Scientist: The target is a RimJ/RimL family protein N-acetyltransferase from Ruegeria: MIPDQFTTERLAVCHWQVEVSEAGRLSALTAELATVLTPAVLEPLPPSMQVEETPSGMTDWIAARKTESDVLLVRLRQNNQLIGLLILASEPEDQAAPAIHLGYLFAERAWGCGYATELVSGFIAACGTSRAIRFLAGVEHSNPASARVLQKSGFTRSSAHSTDDTDMYVCDIS

The starting design is a 64-residue minibinder: MASNFFFPGEVRRDGKLLRVVKIDGEWYLAVASPDGDSDDPRTWPTRYFEVTQEEARELFDLLR

Folding the sequences together gives this model.
């Protein structure tokens, strides 16, 4: 079962459905996301994940993530500060077990603290073993730090995909 | 530490970016293409074409 919330030693992680469904909470979330989605954080993201430089850019970004994916907010337990996102997107099903792609990002202030490994390992542990699920994550060859995060979290590299720039990592739970 | 982002099925084909996405329980082929002279895909608008689940699976397999 895919958890909509869990905790780790330092992190409280929760699906953003409440925040994006209530206008006052959405306004607060928009302000928090502006502190996370800085140019340095956005620069390596795919074109579809960029924030447009328009008055509605962040609101449009939130709407796109809400409609195309499930997003979990990553907050520090000690002060409730938003420091990152865990983003999940399903593959089309034609098999019994679901296949789910995951990605993460962290605010610059949270880099170098071991949070990514804590997040991904904590998420896999929180899923349990009651249901077969395949998790997938792509890592650009230029990003060996993320490869190490996934490996530490129980993912293994798969040669099944053919992109020259990206390795696919897989974690099966059952 | 840098972010890890790769979403399923996003592929550059014929000068466009293609991906298969699920929106509110329905499947779509998402197509981002230039709307002028820009070569920067980050500026391209996206159009969504509803597909069946069977078509989404076939497109996803073709694009990966």
């Amino acid at each position: 079962m895919i958890p909509d919330q869990f905790t780790t030693e330092r992190l409280a992680v929760c699906h953003w459905q409440v925040e994006v469904s209530e206008a006052g909470r959405l306004s607060a979330l928009t302000a928090e996301l502006a502190t996370v989605l800085t140019p340095a954080v956005l620069e390596p993201l795919p074109p579809s994940m960029q924030v447009e430089e328009t008055p509605s850019g962040m609101t449009d970004w939130i709407a796109a993530r809400k409609t195309e994916s499930d997003v979990l907010l990553v907050r520090l337990r000690q002060n409730n500060q938003l420091i990152g996102l865990l983003i999940l997107a399903s593959e089309p099903e034609d098999q019994a077990a679901p296949a789910i792609h995951l990605g993460y990002l962290f605010a610059e202030r949270a880099w170098g603290c071991g949070y990514a490994t804590e997040l991904v390992s904590g998420f896999i542990a929180a899923c349990g073993t009651s249901r077969a699920i395949r998790f997938l994550a792509g890592v650009e060859h230029s990003n060996p730090a993320s490869a190490r995060v996934l490996q530490k979290s129980g993912f293994t590299r798969s040669s099944a995909h053919s992109t020259d720039d990206t390795d696919m990592y897989v974690c099966d739970i059952s | 530490m840098a972010s890890n982002f790769f979403f399923p099925g996003e592929v550059r084909r014929d000068g466009k970016l293609l991906r298969v996405v699920k929106i509110d329980g329905e499947w779509y082929l998402a197509v981002a293409s230039p709307d002028g002279d820009s070569d920067d895909p980050r500026t391209w608008p996206t159009r969504y074409f509803e597909v069946t689940q069977e078509e989404a699976r076939e497109l996803f397999d073709l694009l990966r």

What is the site like?

Colleague: It includes the target's strand residues I87, A89, H101 to F106 and G138 to E140. Loops contribute P44 to Q50, E91 to E93, D165 and T166, and a helix adds T67 and E68. All the structures and effects on binding here are computed, not measured. Each trial is compared with the reference, the best design so far.

Scientist: What comes of R19→S and I23→L, in the binder's second strand?

Colleague: A predicted loss. Neither this variant nor the starting design can be placed reliably on the target, so contacts offer no explanation.

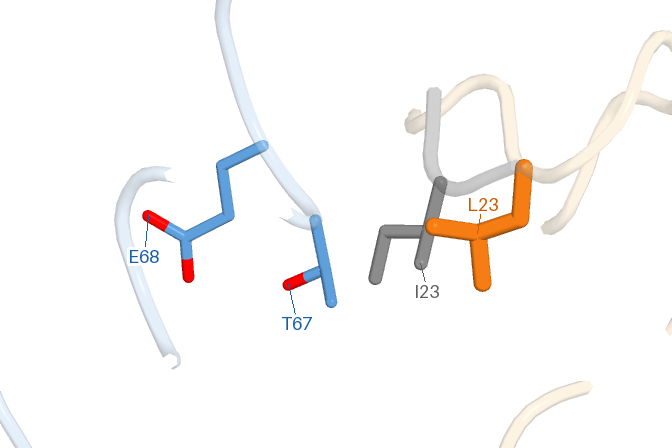
I23→L near target T67 and E68, with the old side chain gray, the new one orange and target residues blue. Throughout, dashed lines are the polar contacts of just the one model drawn; the description keeps to bonds found in a majority of the models.

Scientist: And S3→A with F6→Y, in the N-terminal loop?

Colleague: They are predicted to be tolerated, without benefit. The binder's placement stays uncertain, and neither is kept.

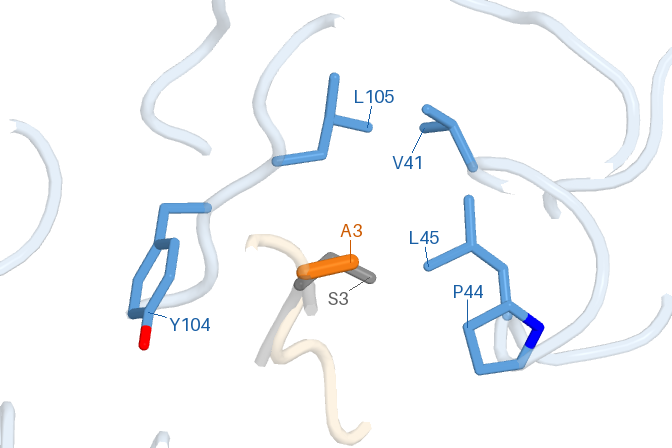
S3→A with target P44, Y104 and L105.

Scientist: What about M1→F and D24→V in loops, with F60→G in the helix?

Colleague: The modelled interface deteriorates. Glycine can destabilize a helix, but there are no dependable contacts, and no replacement can be singled out.

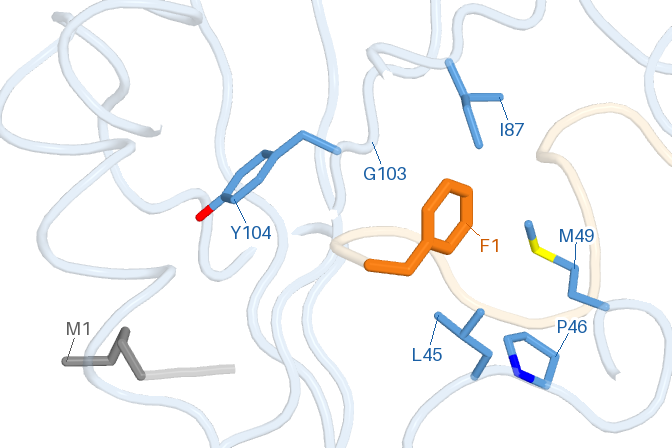
M1→F near target L45, M49 and I87, with the old binder laid onto the new pose.

Scientist: How do F5→L in the loop, K22→R in the second strand and A56→N in the helix fare?

Colleague: They are expected to reduce affinity. Again the arrangement is too uncertain to say why.

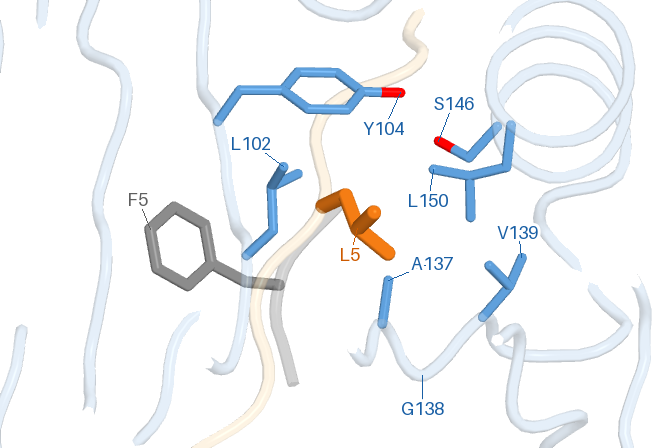
F5→L with target Y104, G138 and V139.

Scientist: What does S3→R do alone?

Colleague: The prediction is about level, so the starting design remains the reference. The arginine does have defined contacts: it lies against target P44 and L105 and forms a salt bridge with E140, while its backbone hydrogen-bonds to N143 and S146. These bring no clear advantage here.

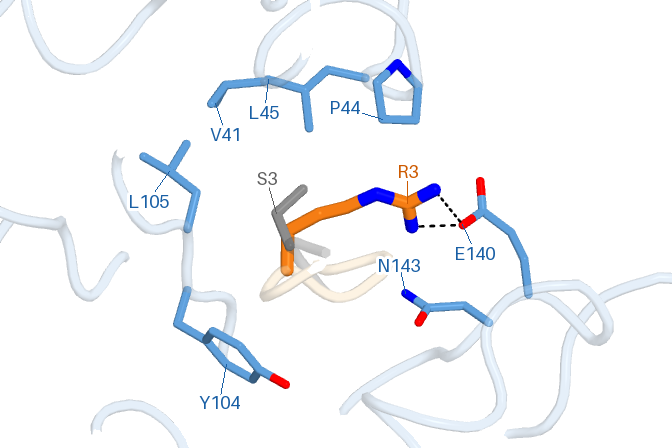
S3→R with target P44, L105, E140 and N143.

Scientist: And the loop replacements M1→S and R42→S?

Colleague: A predicted gain, and both enter the reference. Previously without a reliable position, binder residue 42 now rests against target P47 and Q50, while binder S1 grazes target W111. Smaller side chains may allow a closer approach, though the trial doesn't separate their effects.

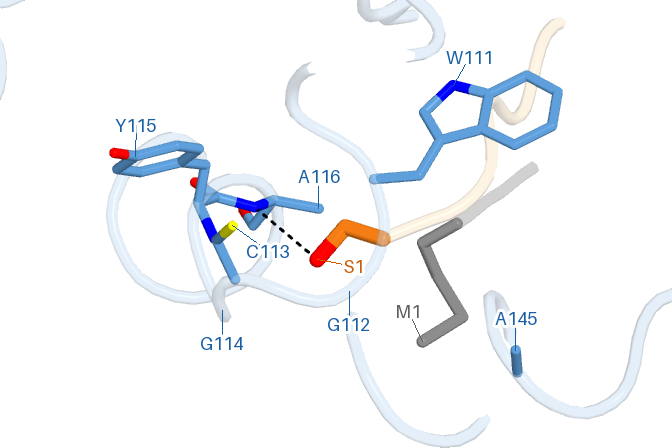
M1→S with target W111, G112 and A116.

Scientist: From there, what about N4→T in the loop and V21→H in the second strand?

Colleague: A large predicted loss. In the reference, binder N4 pairs its backbone with target Y104 and hydrogen-bonds to the backbone of G138, while binder V21 leans on target E68. The variant has no trustworthy placement. Branched threonine might disturb the pairing, or histidine might crowd the space valine fills.

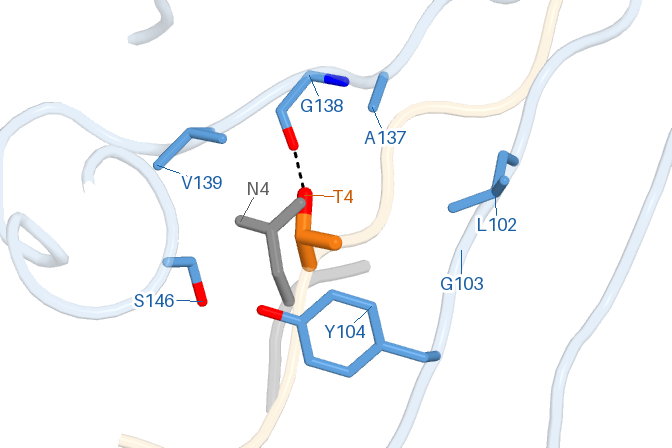
N4→T with target Y104, G138 and S146.

Scientist: Does R64→H, at the C-terminus, matter?

Colleague: It is predicted to be tolerated, and isn't kept. Arginine only brushes target E91 and H161, and histidine makes no lasting contact, so there is probably little to lose. Binder F5 and F6 also let go of target P46 and M168, respectively, without evident cost.

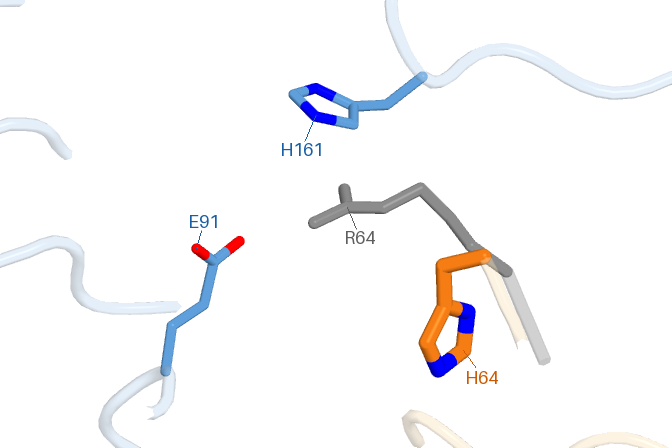
R64→H with target E91 and H161.

Scientist: What about I23→E in the second strand?

Colleague: That is predicted to be damaging. Isoleucine sits against target T67, whereas with glutamate the binder's position becomes uncertain. Trading a nonpolar contact for a negative charge near target E68 is a plausible cause.

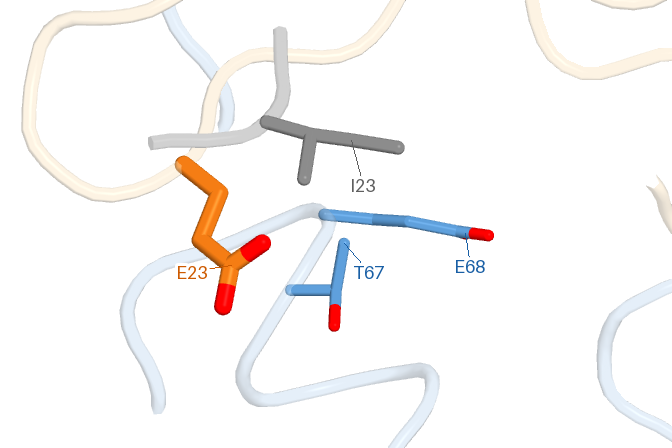
I23→E with target T67 and E68.

Scientist: And S3→M, with W27→T in the third strand and F60→K in the helix?

Colleague: The modelled interface deteriorates sharply. In the reference, binder W27 and F60 both cover target E91 and P92, and binder S3 touches target L105 and hydrogen-bonds to F106 and N143. The variant cannot be placed with confidence. Aromatic rings suit a proline surface, so removing both may matter, but all three replacements share the result.

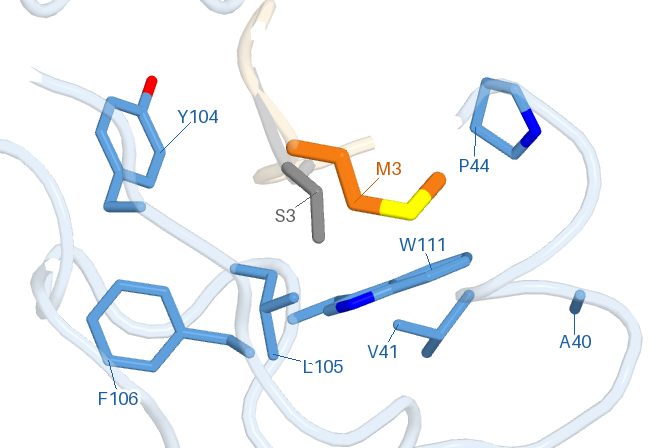
S3→M with target P44, L105 and F106.

Scientist: What happens with S3→R and F5→R together?

Colleague: They are expected to enhance affinity, and both are carried forward. Binder R3 gives up serine's bond to target F106 but reaches P44 and forms a salt bridge with E140. Binder residue 5 leaves the hydrophobic patch around target L45, M49 and I87. As arginine, it pairs backbones with target G138, runs along V139 and E140, and hydrogen-bonds to T166. Binder F6 moves the opposite way, from target G138 and T166 to L45.

This seems to match positive charges to an acidic region while keeping a ring on the nonpolar patch. S3→R alone is neutral in the starting design, which hints that F5→R or the combination matters, though the backgrounds differ.

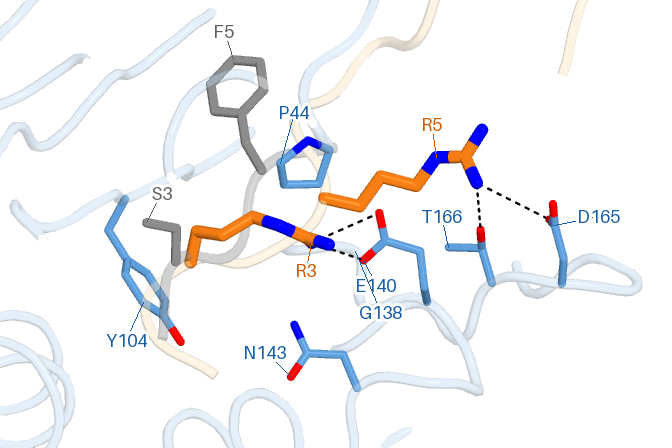
F5→R and S3→R with target P44, G138, E140, D165 and T166.

Scientist: How about G9→P and D24→A, both in loops?

Colleague: The modelled interface improves, making this the reference. Neither position holds a steady target contact before or after. Elsewhere, binder F7 picks up target S90 and E91, and binder P8 leaves target H101. Proline may stiffen the loop, but the contacts don't settle the cause.

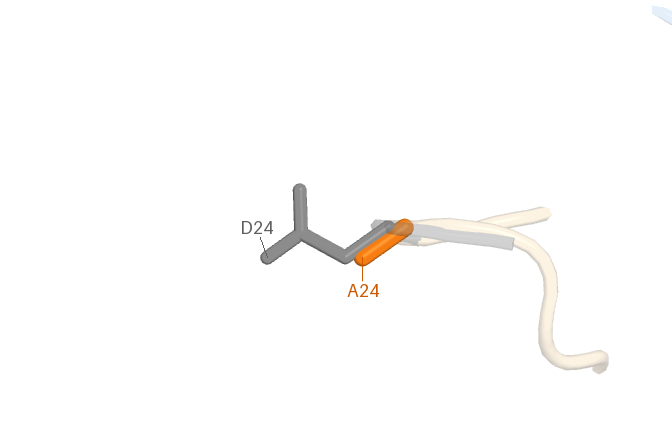
D24→A, with no target residue close enough to be drawn.

Scientist: And N4→S in the loop with R19→K in the second strand?

Colleague: The pair gives a predicted loss. Serine retains hydrogen bonds to target L102 and Y104, but loses the bond to G138 and the backbone pairing with Y104. Binder A2 also unpairs from target F106. Lysine preserves the salt bridge to target E68 and adds a hydrogen bond to S48, yet comes near the positive R65. Weaker pairing or charge repulsion could be responsible.

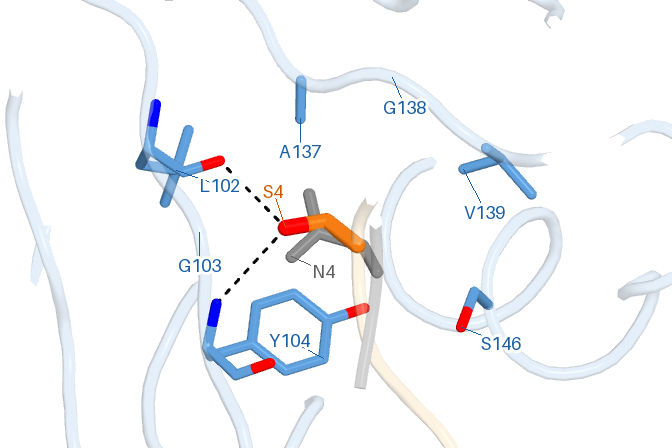
N4→S with target L102, Y104 and G138.

Scientist: What follows from A2→L and R5→S in the loop, plus A56→V in the helix?

Colleague: They are expected to reduce affinity greatly. Binder R5 in the reference pairs with target G138, hydrogen-bonds to T166 and has a salt bridge to D165; serine merely skims G138. Binder L2 lacks alanine's pairing with target F106, and binder N4 loses its pairing with target Y104. Valine touches target P92 just as alanine does, so the trouble probably lies in the loosened N-terminal segment.

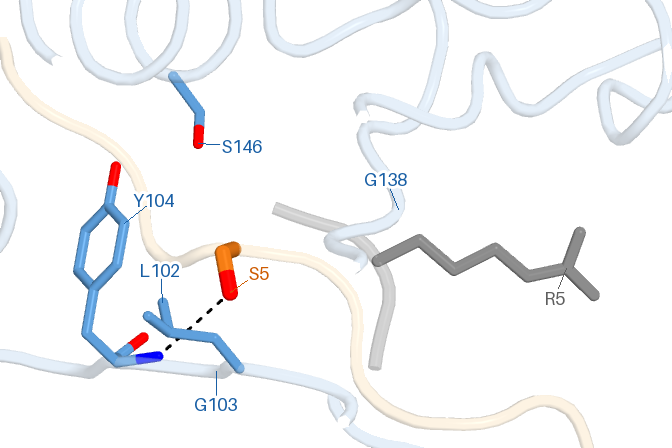
R5→S near target Y104 and G138, with the old binder laid onto the new pose.

Scientist: What about K22→R by itself, in the second strand?

Colleague: No real change is predicted, and the reference stands. Either side chain only grazes target T67, E68 and S90. Binder R5 loses its salt bridge to target D165, suggesting that this particular bridge is dispensable.

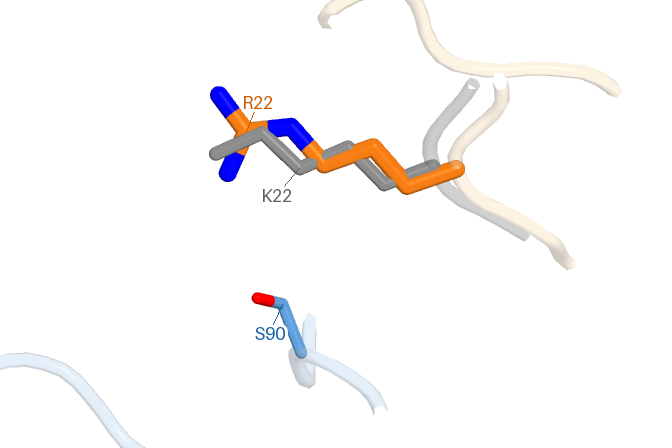
K22→R with target S90.

Scientist: And N4→S and R19→K, now with F60→L in the helix?

Colleague: This combination is predicted to be advantageous, and all three join the reference. Binder S4 keeps the backbone pairing with target Y104, though asparagine's bonds to L102 and G138 go. Binder K19 again engages target E68 and S48, close to R65. Leucine retains phenylalanine's contact with target P92 but not E91, and binder Q53 now reaches that proline too.

Only F60→L distinguishes this trial from the unfavorable pair on the same reference, so it makes the difference in this combination. A smaller nonpolar side chain may let the helix and N-terminal segment settle together, but its effect alone is untested.

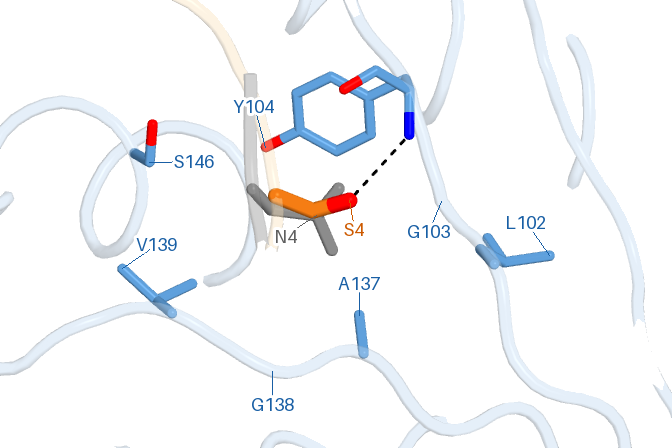
N4→S with target G103, Y104 and S146.

Scientist: How do R3→N and F7→K in the N-terminal loop fare with R64→K at the other end?

Colleague: They are predicted to be severely damaging. Binder R3 and R64 have salt bridges to target E140 and E91, respectively, and both vanish, although asparagine finds hydrogen bonds to target F106 and N143. Binder F7 nestles against target A89, E91 and H101, whereas lysine hardly reaches the surface. Binder R5 also unpairs from target G138. Any of these losses could contribute.

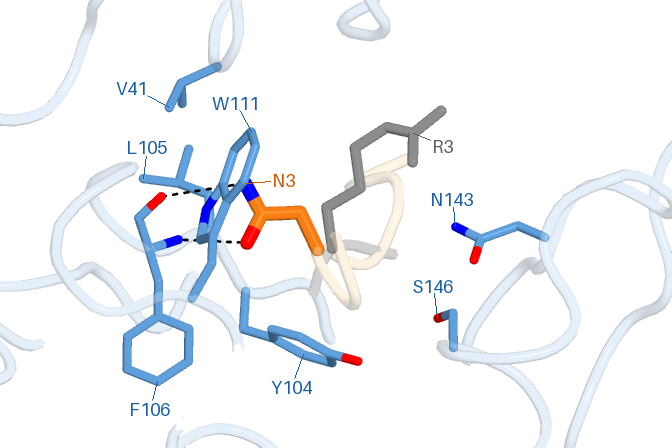
R3→N with target L105, F106 and N143.

Scientist: What does T46→W do, in the fourth strand?

Colleague: It brings a predicted gain and is kept. Threonine has no stable target contact, while tryptophan reaches target S48, presumably because its large ring spans the gap. Binder K19 gives up its hydrogen bond to that serine, and binder Q53 gains contact with target E93.

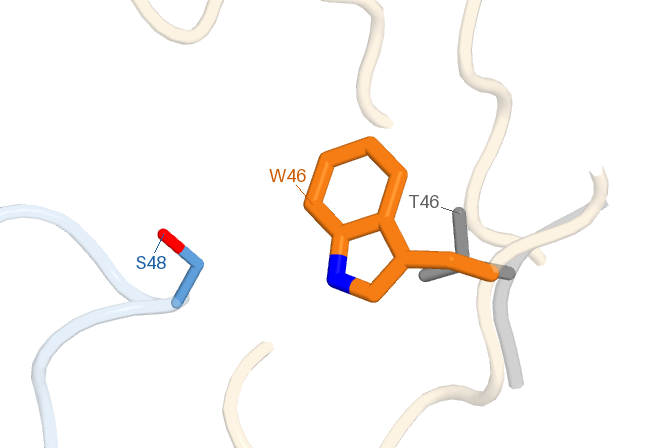
T46→W with target S48.

Scientist: Which design is best overall?

Colleague: The one carrying M1→S, S3→R, N4→S, F5→R, G9→P, R19→K, D24→A, R42→S, T46→W and F60→L. It shows a large predicted gain over the start, with a confidently modelled interface: SARSRFFPPEVRRDGKLLKVVKIAGEWYLAVASPDGDSDDPSTWPWRYFEVTQEEARELLDLLR

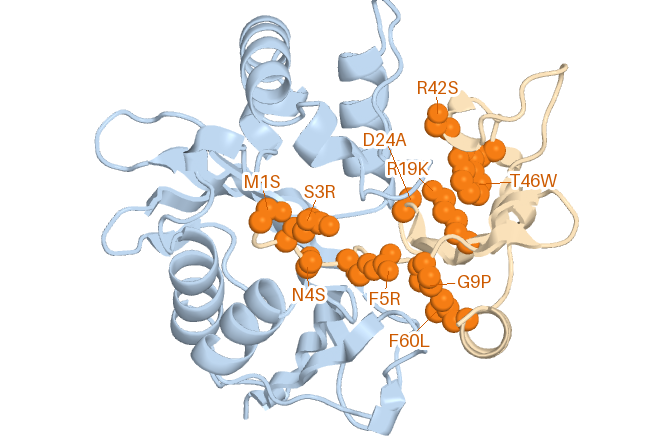
The final complex, with the target pale blue, the binder pale orange and side chains that differ from the start as orange spheres.

Scientist: So what does this target want from a binder?

Colleague: The predictions favor an N-terminal segment whose backbone pairs with the target's strands: binder position 4 with target Y104, and position 5 with target G138. Asparagine or, in a suitable context, serine serves at 4. Arginines at binder positions 3 and 5 complement target E140 and D165. Beside them, binder F6 covers the hydrophobic patch of target L45, M49 and I87, and binder F7 meets target A89 and H101.

Farther out, they favor nonpolar contact around target P92, from binder W27, A56 and L60, and along target T67 and E68, from binder I23 and V21. A positive side chain at binder position 19 pairs with target E68. At the target's P47 to Q50 loop, the favored design has a small serine at 42 and a bulky tryptophan at 46.

They disfavor glutamate at binder position 23, and combinations that remove the N-terminal arginines, disrupt the backbone pairing or put polar side chains at 7, 27 and 60. Most of this evidence comes from grouped replacements, so it supports the overall pattern more firmly than any single residue.